# Nanobody substitutions against a bacterial response regulator receiver protein

The target was a bacterial response regulator receiver protein.

Target sequence: MEVMPKQILIVDDSEMTRRLISTAVRTLGDIEYEEAKDGFEAIQKLATKAFDLLFVDINMPNINGLELIDYCKQSEQYYKIPIVIISTEDSLKDQAKGLELGAAEFLLKPIQLNRLIDVIKTTFGK

Starting nanobody, numbered sequentially along the chain: EVQLVESGGGLVQPGGSLTLSCAASGSGFTIKMMAWYRQAPGKKRELVAGISSDDRTFYMDSVKGRFTISRDNAKNSVYLQMNSLRAEDTAVYYCAALVRRRDEPFLVFQYWGQGTLVTVSS

Co-folded model of the target and the binder:
């Protein structure tokens, strides 16, 4: 099997949040990413290529973050993909449920760039 | 419990058209997304097209421009209009629904129909 660049899917309805995460990805180099504005777009993206890490915002319209995490973790194709939850303080109950559903970690908004870089490095062993 | 019943499969010549239907029944759930999958002989089941509860759609590249997914809220039904059919479209087509049940607000459940065979052959 050829060694391929790592692939990240960024799922958040906020353009500003997606831009912050993609900036962290670009800072590390040699990592590719795709964006999705909600769980529906995320499911489409998941079907088109393999991903090595998902960032998932909980508070999204139609197929929200918790529903997406559960969808991935019930799937034979996706259950091994690490998922990092992105949330606000107002979502603490939902954060706990996301971890119970199998998410690897959560990040609180407003997200610091250095924290994003550290999470990505830890996930990929960099 | 959600039940899905597909219909509309059959034999069709290359270049022909076919419409698949899927009716969802049951109570105590909210449908988040309906989709069509297909499984050709000897291959894994693959996603073909999807439609959200707010009528956004997507299509895999292999069918984009030829297939149209739509739904009828009143009948709890989803349709797949397949045009310009090719031999490679031969497969068992499955309707799927991703639902949230009222009694499990954080979980989604994926339900499948029994499948309907589409054969494209001259």
């Amino acid at each position: 099997m050829e060694v391929m660049p790592k692939q990240i899917l960024i799922v958040d309805d906020s353009e500003m949040t997606r831009r912050l995460i993609s900036t962290a990805v670009r800072t590390l180099g040699d990592i590719e990413y795709e964006e999705a504005k909600d769980g529906f777009e995320a499911i489409q993206k998941l079907a088109t290529k393999a991903f090595d890490l998902l960032f998932v915002d909980i508070n999204m319209p139609n197929i929200n973050g918790l529903e997406l995490i559960d969808y991935c973790k019930q799937s034979e194709q996706y259950y091994k993909i690490p998922i990092v939850i992105i949330s606000t303080e107002d979502s603490l109950k939902d954060q706990a449920k996301g971890l119970e559903l199998g998410a690897a970690e959560f990040l609180l908004k407003p997200i610091q760039l250095n924290r994003l870089i550290d999470v990505i490095k830890t996930t990929f062993g960099k | 419990e959600v039940q899905l019943v597909e219909s509309g499969g059959g034999l069709v010549q290359p270049g022909g058209s076919l419409t698949l239907s899927c009716a969802a029944s049951g109570s105590g759930f909210t449908i988040k997304m309906m989709a069509w999958y297909r499984q050709a002989p000897g291959k894994k089941r693959e996603l073909v097209a999807g439609i959200s509860s707010d009528d956004r759609t997507f299509y895999m590249d292999s069918v984009k421009g030829r297939f149209t997914i739509s739904r009828d809220n009143a009948k709890n039904s989803v349709y797949l209009q397949m045009n310009s059919l090719r031999a490679e479209d031969t497969a068992v087509y499955y309707c799927a629904a991703l639902v949230r049940r009222r009694d499990e607000p954080f979980l989604v459940f994926q339900y499948w129909g029994q499948g309907t065979l589409v054969t494209v052959s001259s």

All structures, and the effects of every sequence change, were computed predictions rather than measurements.

## Step 1

The binder received lysine 32 to leucine in CDR1, phenylalanine 58 to methionine in CDR2 and phenylalanine 106 to glycine in CDR3. Lys32 had rested on the target's Ile63 and formed a salt bridge with its Glu67. Phe58 had lain against target Phe40 and Gln44, and Phe106 against target Leu66 and Lys97.

The substitutions yielded a binder predicted to grip the target more firmly than the starting design, and it became the parent sequence. Leu32 kept the Ile63 contact without the salt bridge, Met58 reached target Ile43 as well as Phe40 and Gln44, and Gly106 only grazed the surface. Binder Met33 lost target Ile63, and binder Met60 lost target Thr48. Leucine may have suited the nonpolar Ile63 better than lysine, but no substitution was tested alone.

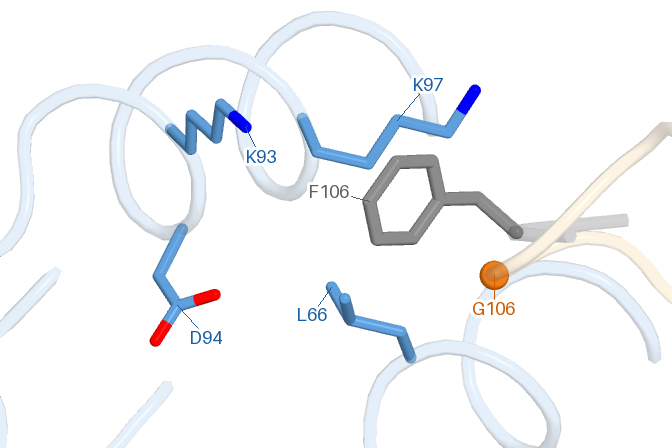
Phenylalanine 106 to glycine, with the old side chain in gray, the new residue in orange, and target Leu66, Lys93, Asp94 and Lys97 in blue. Here and below, any dashes link polar atoms that lie close in one sampled model; the discussion ignores those that don't recur across predictions.

## Step 2

Serine 53 to glycine in CDR2 was paired with arginine 102 to tyrosine in CDR3. In the parent, Ser53 had only brushed target Asn62, and Arg102 had made no consistent contact.

Judged against the parent sequence, the variant's predicted hold was firmer, and it became the new parent. Neither new residue engaged the target steadily, although binder Met60 regained target Thr48. The contacts did not clearly explain the gain; a change in loop shape was one possibility.

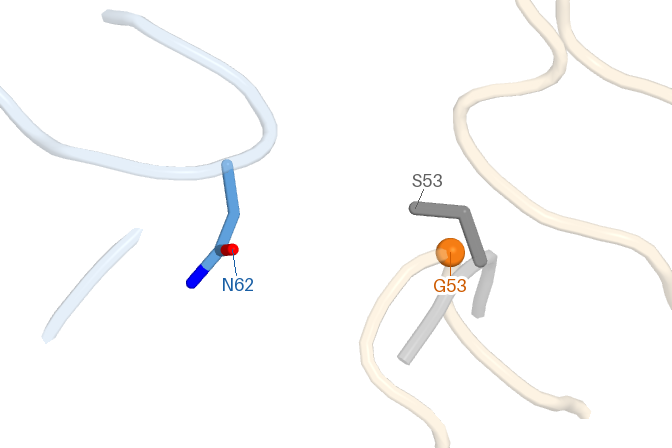
Serine 53 to glycine, shown with target Asn62.

## Step 3

This step combined serine 52 to alanine and arginine 56 to lysine in CDR2 with leucine 107 to phenylalanine in CDR3. Ser52 and Arg56 had leaned on target Phe40, Arg56 had also formed a salt bridge with target Asp38, and Leu107 had touched target Asp70.

For predicted binding, the combination was highly detrimental, and the parent was kept. The variant could not be placed reliably on the target. Lysine preserves the charge but lacks arginine's flat guanidinium group, which may have served Asp38 and Phe40 at once. The other substitutions could also have been responsible.

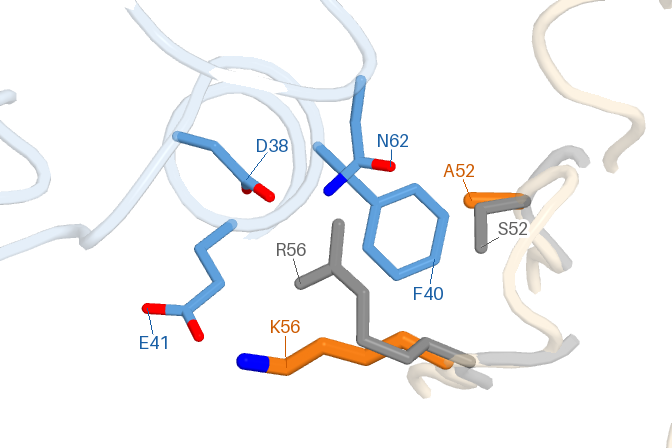
Arginine 56 to lysine and serine 52 to alanine, overlaid on the parent's pose with target Asp38, Phe40, Glu41 and Asn62.

## Step 4

Leucine 32 to lysine restored the starting residue, alongside methionine 58 to glutamate. Leu32 had contacted target Ile63, and Met58 target Phe40 and Gln44.

The pair yielded a binder expected to grip far less firmly than the parent sequence, and it was dropped. Lys32 recovered the salt bridge to target Glu67 and hydrogen-bonded to the backbone of target Asn62, while Glu58 kept methionine's partners. Elsewhere, binder Met33, Leu47 and Asp54 gained target Ile63, Gln44 and Asn62, respectively, and binder Met60 lost Thr48. The added contacts thus brought no net benefit, perhaps because charged groups pay to shed water beside nonpolar residues such as Phe40 and Ile63.

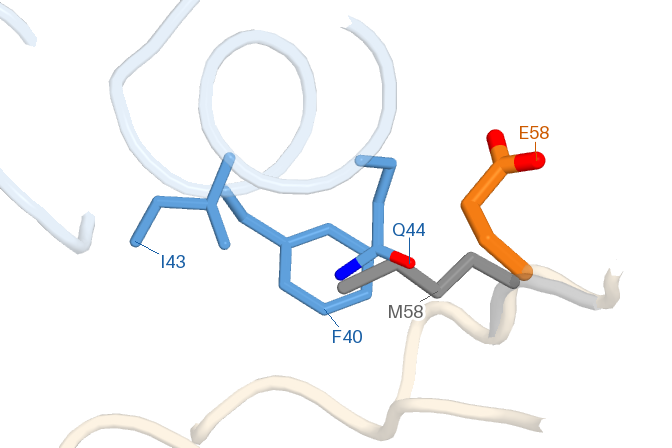
Methionine 58 to glutamate, shown with target Phe40, Ile43 and Gln44.

## Step 5

CDR2 received glycine 50 to glutamate and arginine 56 to tyrosine. Gly50 had skimmed target Phe40, while Arg56 had engaged both that ring and target Asp38.

Against the parent sequence, the variant's modelled hold was far looser, so the parent stayed. No dependable binding arrangement emerged. Tyrosine could not supply the salt bridge, and glutamate may have been too large for the space at position 50.

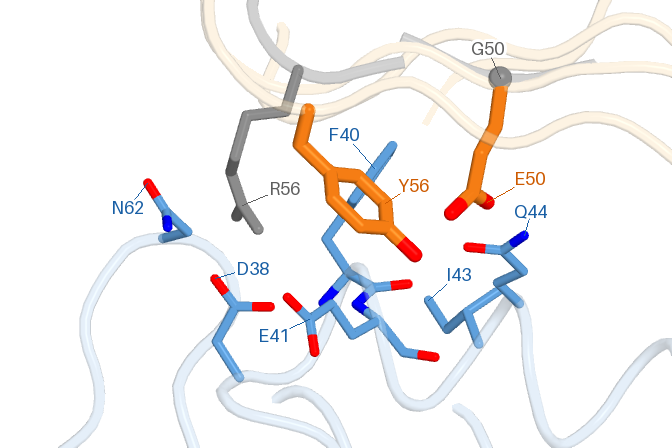
Arginine 56 to tyrosine and glycine 50 to glutamate, overlaid on the parent's pose with target Asp38, Phe40, Glu41, Ile43, Gln44 and Asn62.

## Step 6

The substitutions were aspartate 54 to tyrosine and arginine 56 to asparagine in CDR2, with leucine 98 to valine in CDR3. Asp54 had lightly touched target Asn62, Arg56 had spanned target Asp38 and Phe40, and Leu98 had sat against target Tyr71.

As far as computed binding went, the set was strongly detrimental and was discarded. The binder's placement was uncertain. Shorter side chains at 56 and 98 may have fallen short of their partners, and asparagine offered Asp38 no opposite charge.

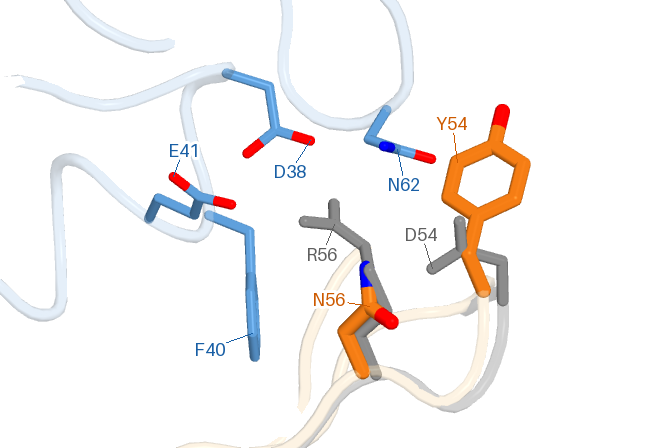
Arginine 56 to asparagine and aspartate 54 to tyrosine, overlaid on the parent's pose with target Asp38, Phe40, Glu41 and Asn62.

## Step 7

Aspartate 54 to lysine came with valine 108 to tryptophan in CDR3. Asp54 had only grazed target Asn62. Val108 had nestled against Glu67, Asp70 and Tyr71 on a target helix, making backbone hydrogen bonds to target Asp70 and Gln74.

The resulting binder was predicted to grip far less firmly than the parent sequence and was not retained. It had no well-defined position on the target. A bulky indole could plausibly have pushed CDR3 off the helix and disrupted those hydrogen bonds, though the charge reversal at 54 may have contributed.

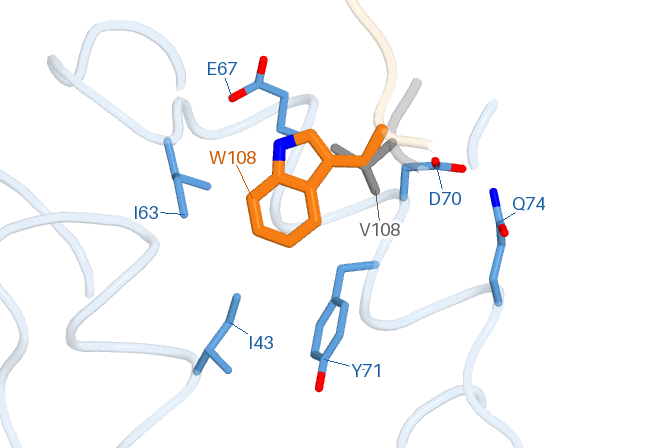
Valine 108 to tryptophan, shown with target Ile43, Ile63, Glu67, Asp70, Tyr71 and Gln74.

## Step 8

This step made leucine 32 to valine, arginine 56 to tyrosine and valine 108 to leucine. The original residues had met, respectively, the target's Ile63, its Asp38 and Phe40, and its helix around Asp70.

Relative to the parent sequence, the predicted hold was much looser, and the parent stood. No trustworthy contacts could be read. Losing the Arg56 salt bridge was again a candidate cause, so the modest aliphatic changes could not be judged separately.

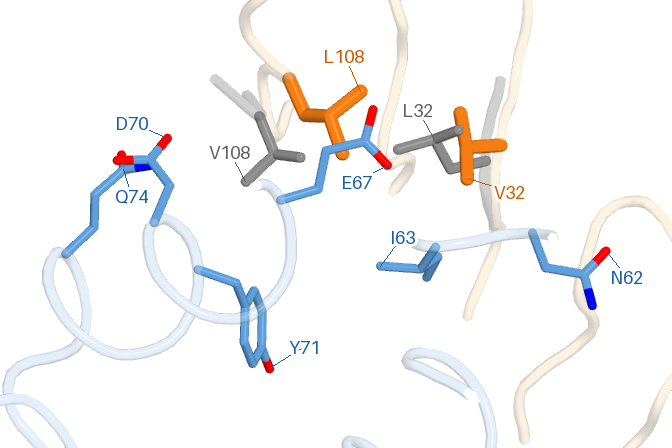
Valine 108 to leucine and leucine 32 to valine, overlaid on the parent's pose with target Asn62, Ile63, Glu67, Asp70, Tyr71 and Gln74.

## Step 9

Isoleucine 51 to tyrosine and methionine 58 to histidine in CDR2 accompanied valine 108 to arginine. Ile51 had brushed target Phe40, Met58 had covered target Phe40 and Gln44, and Val108 had fitted against target Glu67, Asp70 and Tyr71.

For modelled binding, these substitutions were severely detrimental, and none was kept. The complex was too uncertain to interpret. Arginine might seem a match for the acidic helix, but a close fit at 108 may have mattered more than charge.

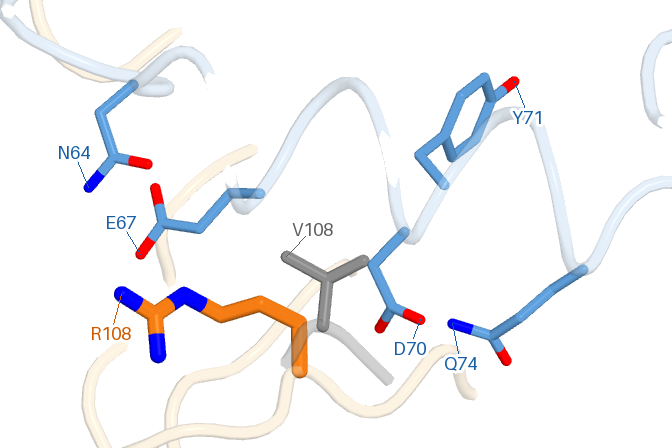
Valine 108 to arginine, overlaid on the parent's pose with target Asn64, Glu67, Asp70, Tyr71 and Gln74.

## Step 10

Arginine 56 to phenylalanine was combined with methionine 58 to valine. Both original residues had pressed on target Phe40, with Arg56 also reaching target Asp38 and Met58 target Gln44.

This yielded a binder computed to grip far less firmly than the parent sequence, which was retained. No convincing complex formed. An aromatic ring near Phe40 may have been a poor exchange for the salt bridge, and valine offered less reach than methionine.

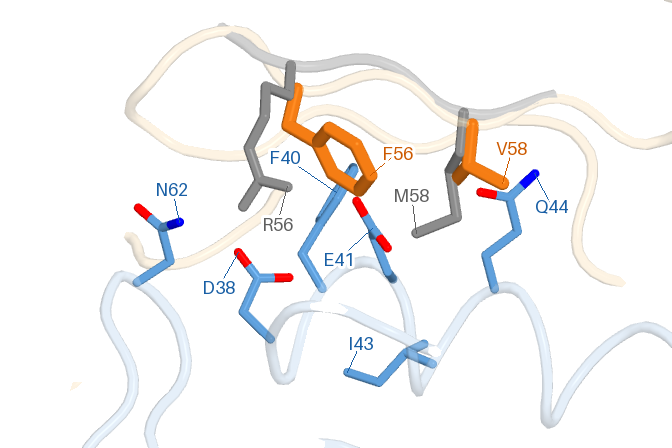
Arginine 56 to phenylalanine and methionine 58 to valine, overlaid on the parent's pose with target Asp38, Phe40, Glu41, Ile43, Gln44 and Asn62.

## Step 11

Methionine 58 to asparagine was paired with glycine 106 to phenylalanine, a return to the starting residue. Met58 had lain on target Phe40 and Gln44, and Gly106 had skimmed target Leu66, Glu67, Asp70 and Leu101.

Judged against the parent sequence, the predicted hold was about as firm, and the parent was not replaced. Asn58 kept methionine's partners, and Phe106 again met target Leu66 and Lys97. Binder Tyr59 gained a backbone hydrogen bond to target Gln44, while binder Met60 lost Thr48. Neither Met58 nor Gly106 appeared essential, although opposing effects could have cancelled.

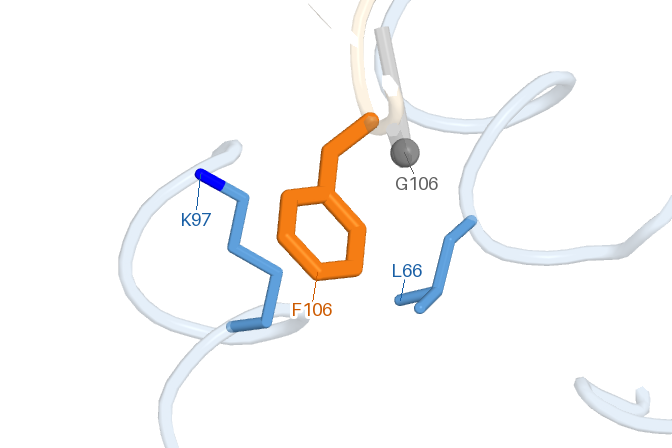
Glycine 106 to phenylalanine, shown with target Leu66 and Lys97.

## Step 12

The binder received aspartate 55 to glycine, methionine 58 to isoleucine and glycine 106 to asparagine. Asp55 in CDR2 had lacked a steady partner, Met58 had contacted target Phe40 and Gln44, and Gly106 had hovered near target Leu66.

As far as predicted binding went, the set was detrimental and was dropped. Ile58 retained methionine's contacts and Asn106 reached Leu66, but binder Met33 lost target Ile43 and binder Met60 lost target Thr48. The binder may have sat less snugly along that helix.

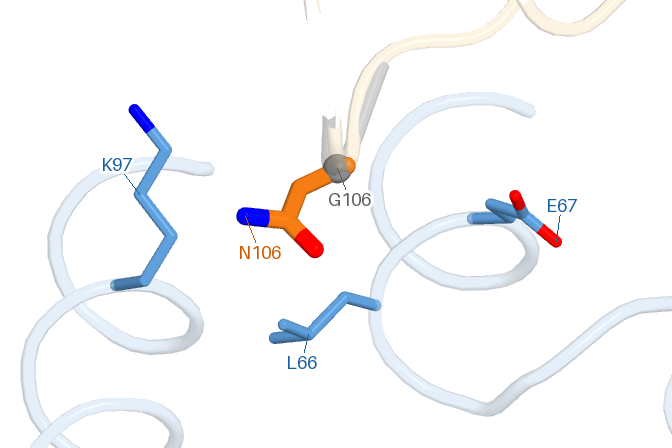
Glycine 106 to asparagine, shown with target Leu66, Glu67 and Lys97.

## Step 13

CDR3 received glycine 106 to asparagine and glutamine 110 to arginine. Both original residues had made only glancing contact, Gly106 around target Leu66 and Gln110 with target Tyr71.

The pair yielded a binder expected to grip far less firmly than the parent sequence, and it was set aside. Asn106 lay against target Leu66 and Lys97, and Arg110 against Tyr71. These closer contacts did not explain the large loss, though a polar amide beside Leu66 may have been unfavorable.

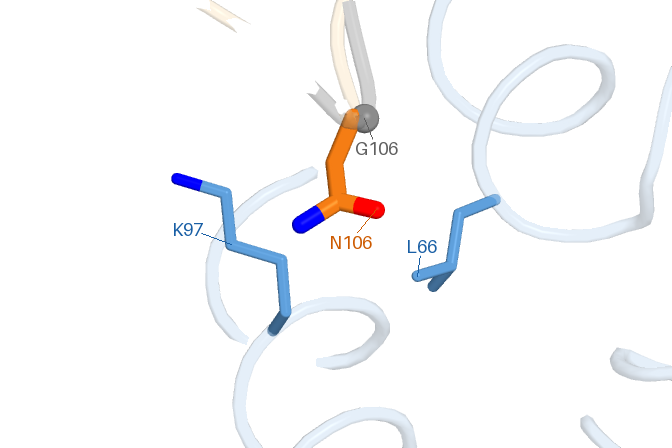
Glycine 106 to asparagine, shown with target Leu66 and Lys97.

## Step 14

Arginine 56 to glycine and threonine 57 to methionine in CDR2 joined arginine 100 to lysine in CDR3. Arg56 had engaged target Asp38 and Phe40, and Thr57 had grazed that ring. Arg100 had formed a salt bridge with target Glu67 and a hydrogen bond to the backbone of target Asn62.

Compared with the parent sequence, the computed hold was far looser, and the parent remained. The binder found no reliable placement. Removing the side chain at 56 was a likely contributor, and lysine may not have reproduced both interactions of Arg100.

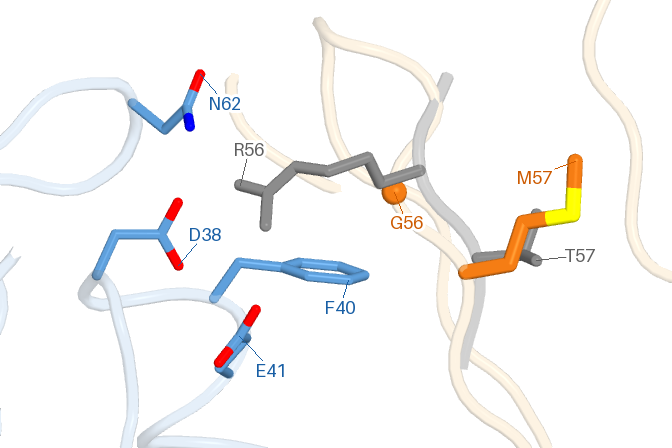
Arginine 56 to glycine and threonine 57 to methionine, overlaid on the parent's pose with target Asp38, Phe40, Glu41 and Asn62.

## Step 15

Tyrosine 59 to valine in CDR2 came with glycine 106 to arginine. Tyr59 had lightly touched target Gln44, and Gly106 the patch around target Leu66.

For predicted binding, the pair was detrimental and was not adopted. Val59 made no consistent contact, and Arg106 sat close to target Lys97. Binder Met33 and Asp54 gained target Ile63 and Asn62, respectively, while binder Met60 lost Thr48. Repulsion between the neighboring positive charges was a plausible cause, though losing Tyr59 may also have mattered.

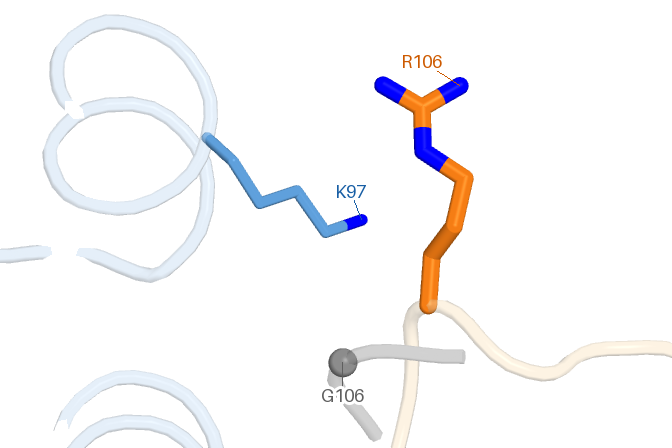
Glycine 106 to arginine, shown with target Lys97.

## The final design and what the predictions favored

The best design came from step 2: EVQLVESGGGLVQPGGSLTLSCAASGSGFTILMMAWYRQAPGKKRELVAGISGDDRTMYMDSVKGRFTISRDNAKNSVYLQMNSLRAEDTAVYYCAALVRRYDEPGLVFQYWGQGTLVTVSS

It carried Leu32, Gly53, Met58, Tyr102 and Gly106 and was predicted to bind far better than the starting nanobody, with moderate confidence in the modelled interface.

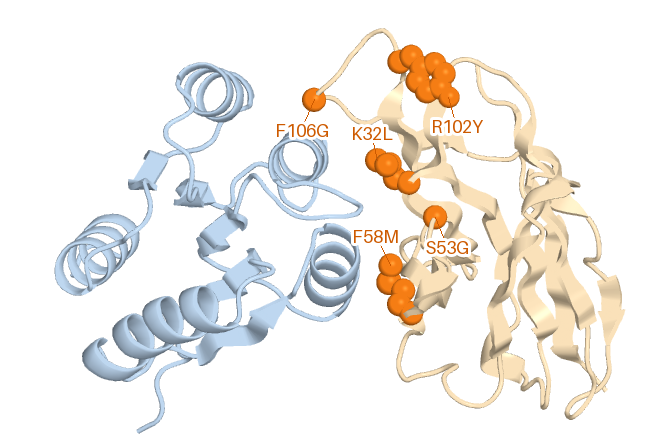
The final complex, with the target in pale blue, the binder in pale orange and the side chains that differ from the start as orange spheres.

The predictions favored a binder that combined nonpolar packing with arginines facing the target's acids: Arg56 at target Asp38 and Phe40, and Arg100 at target Glu67. They also favored compact Val108, with its backbone hydrogen bonds to target Asp70 and Gln74. Every variant that lacked a reliable placement had replaced Arg56 or Val108, always with other substitutions, making these the first residues to preserve.

The packing came from binder Met33, Ser52 and Met58 around target Phe40, and from framework Leu47 and Met60 at target Ala47. Binder leucines 32, 98 and 107 met target Ile63, Tyr71 and Asp70, respectively.

Uncharged methionine or asparagine at binder position 58, with glycine or phenylalanine respectively at 106, fared best. With the caveat that no substitution was isolated, the predictions disfavored lysine at 32 together with glutamate at 58, larger residues at 108, and asparagine or arginine at 106.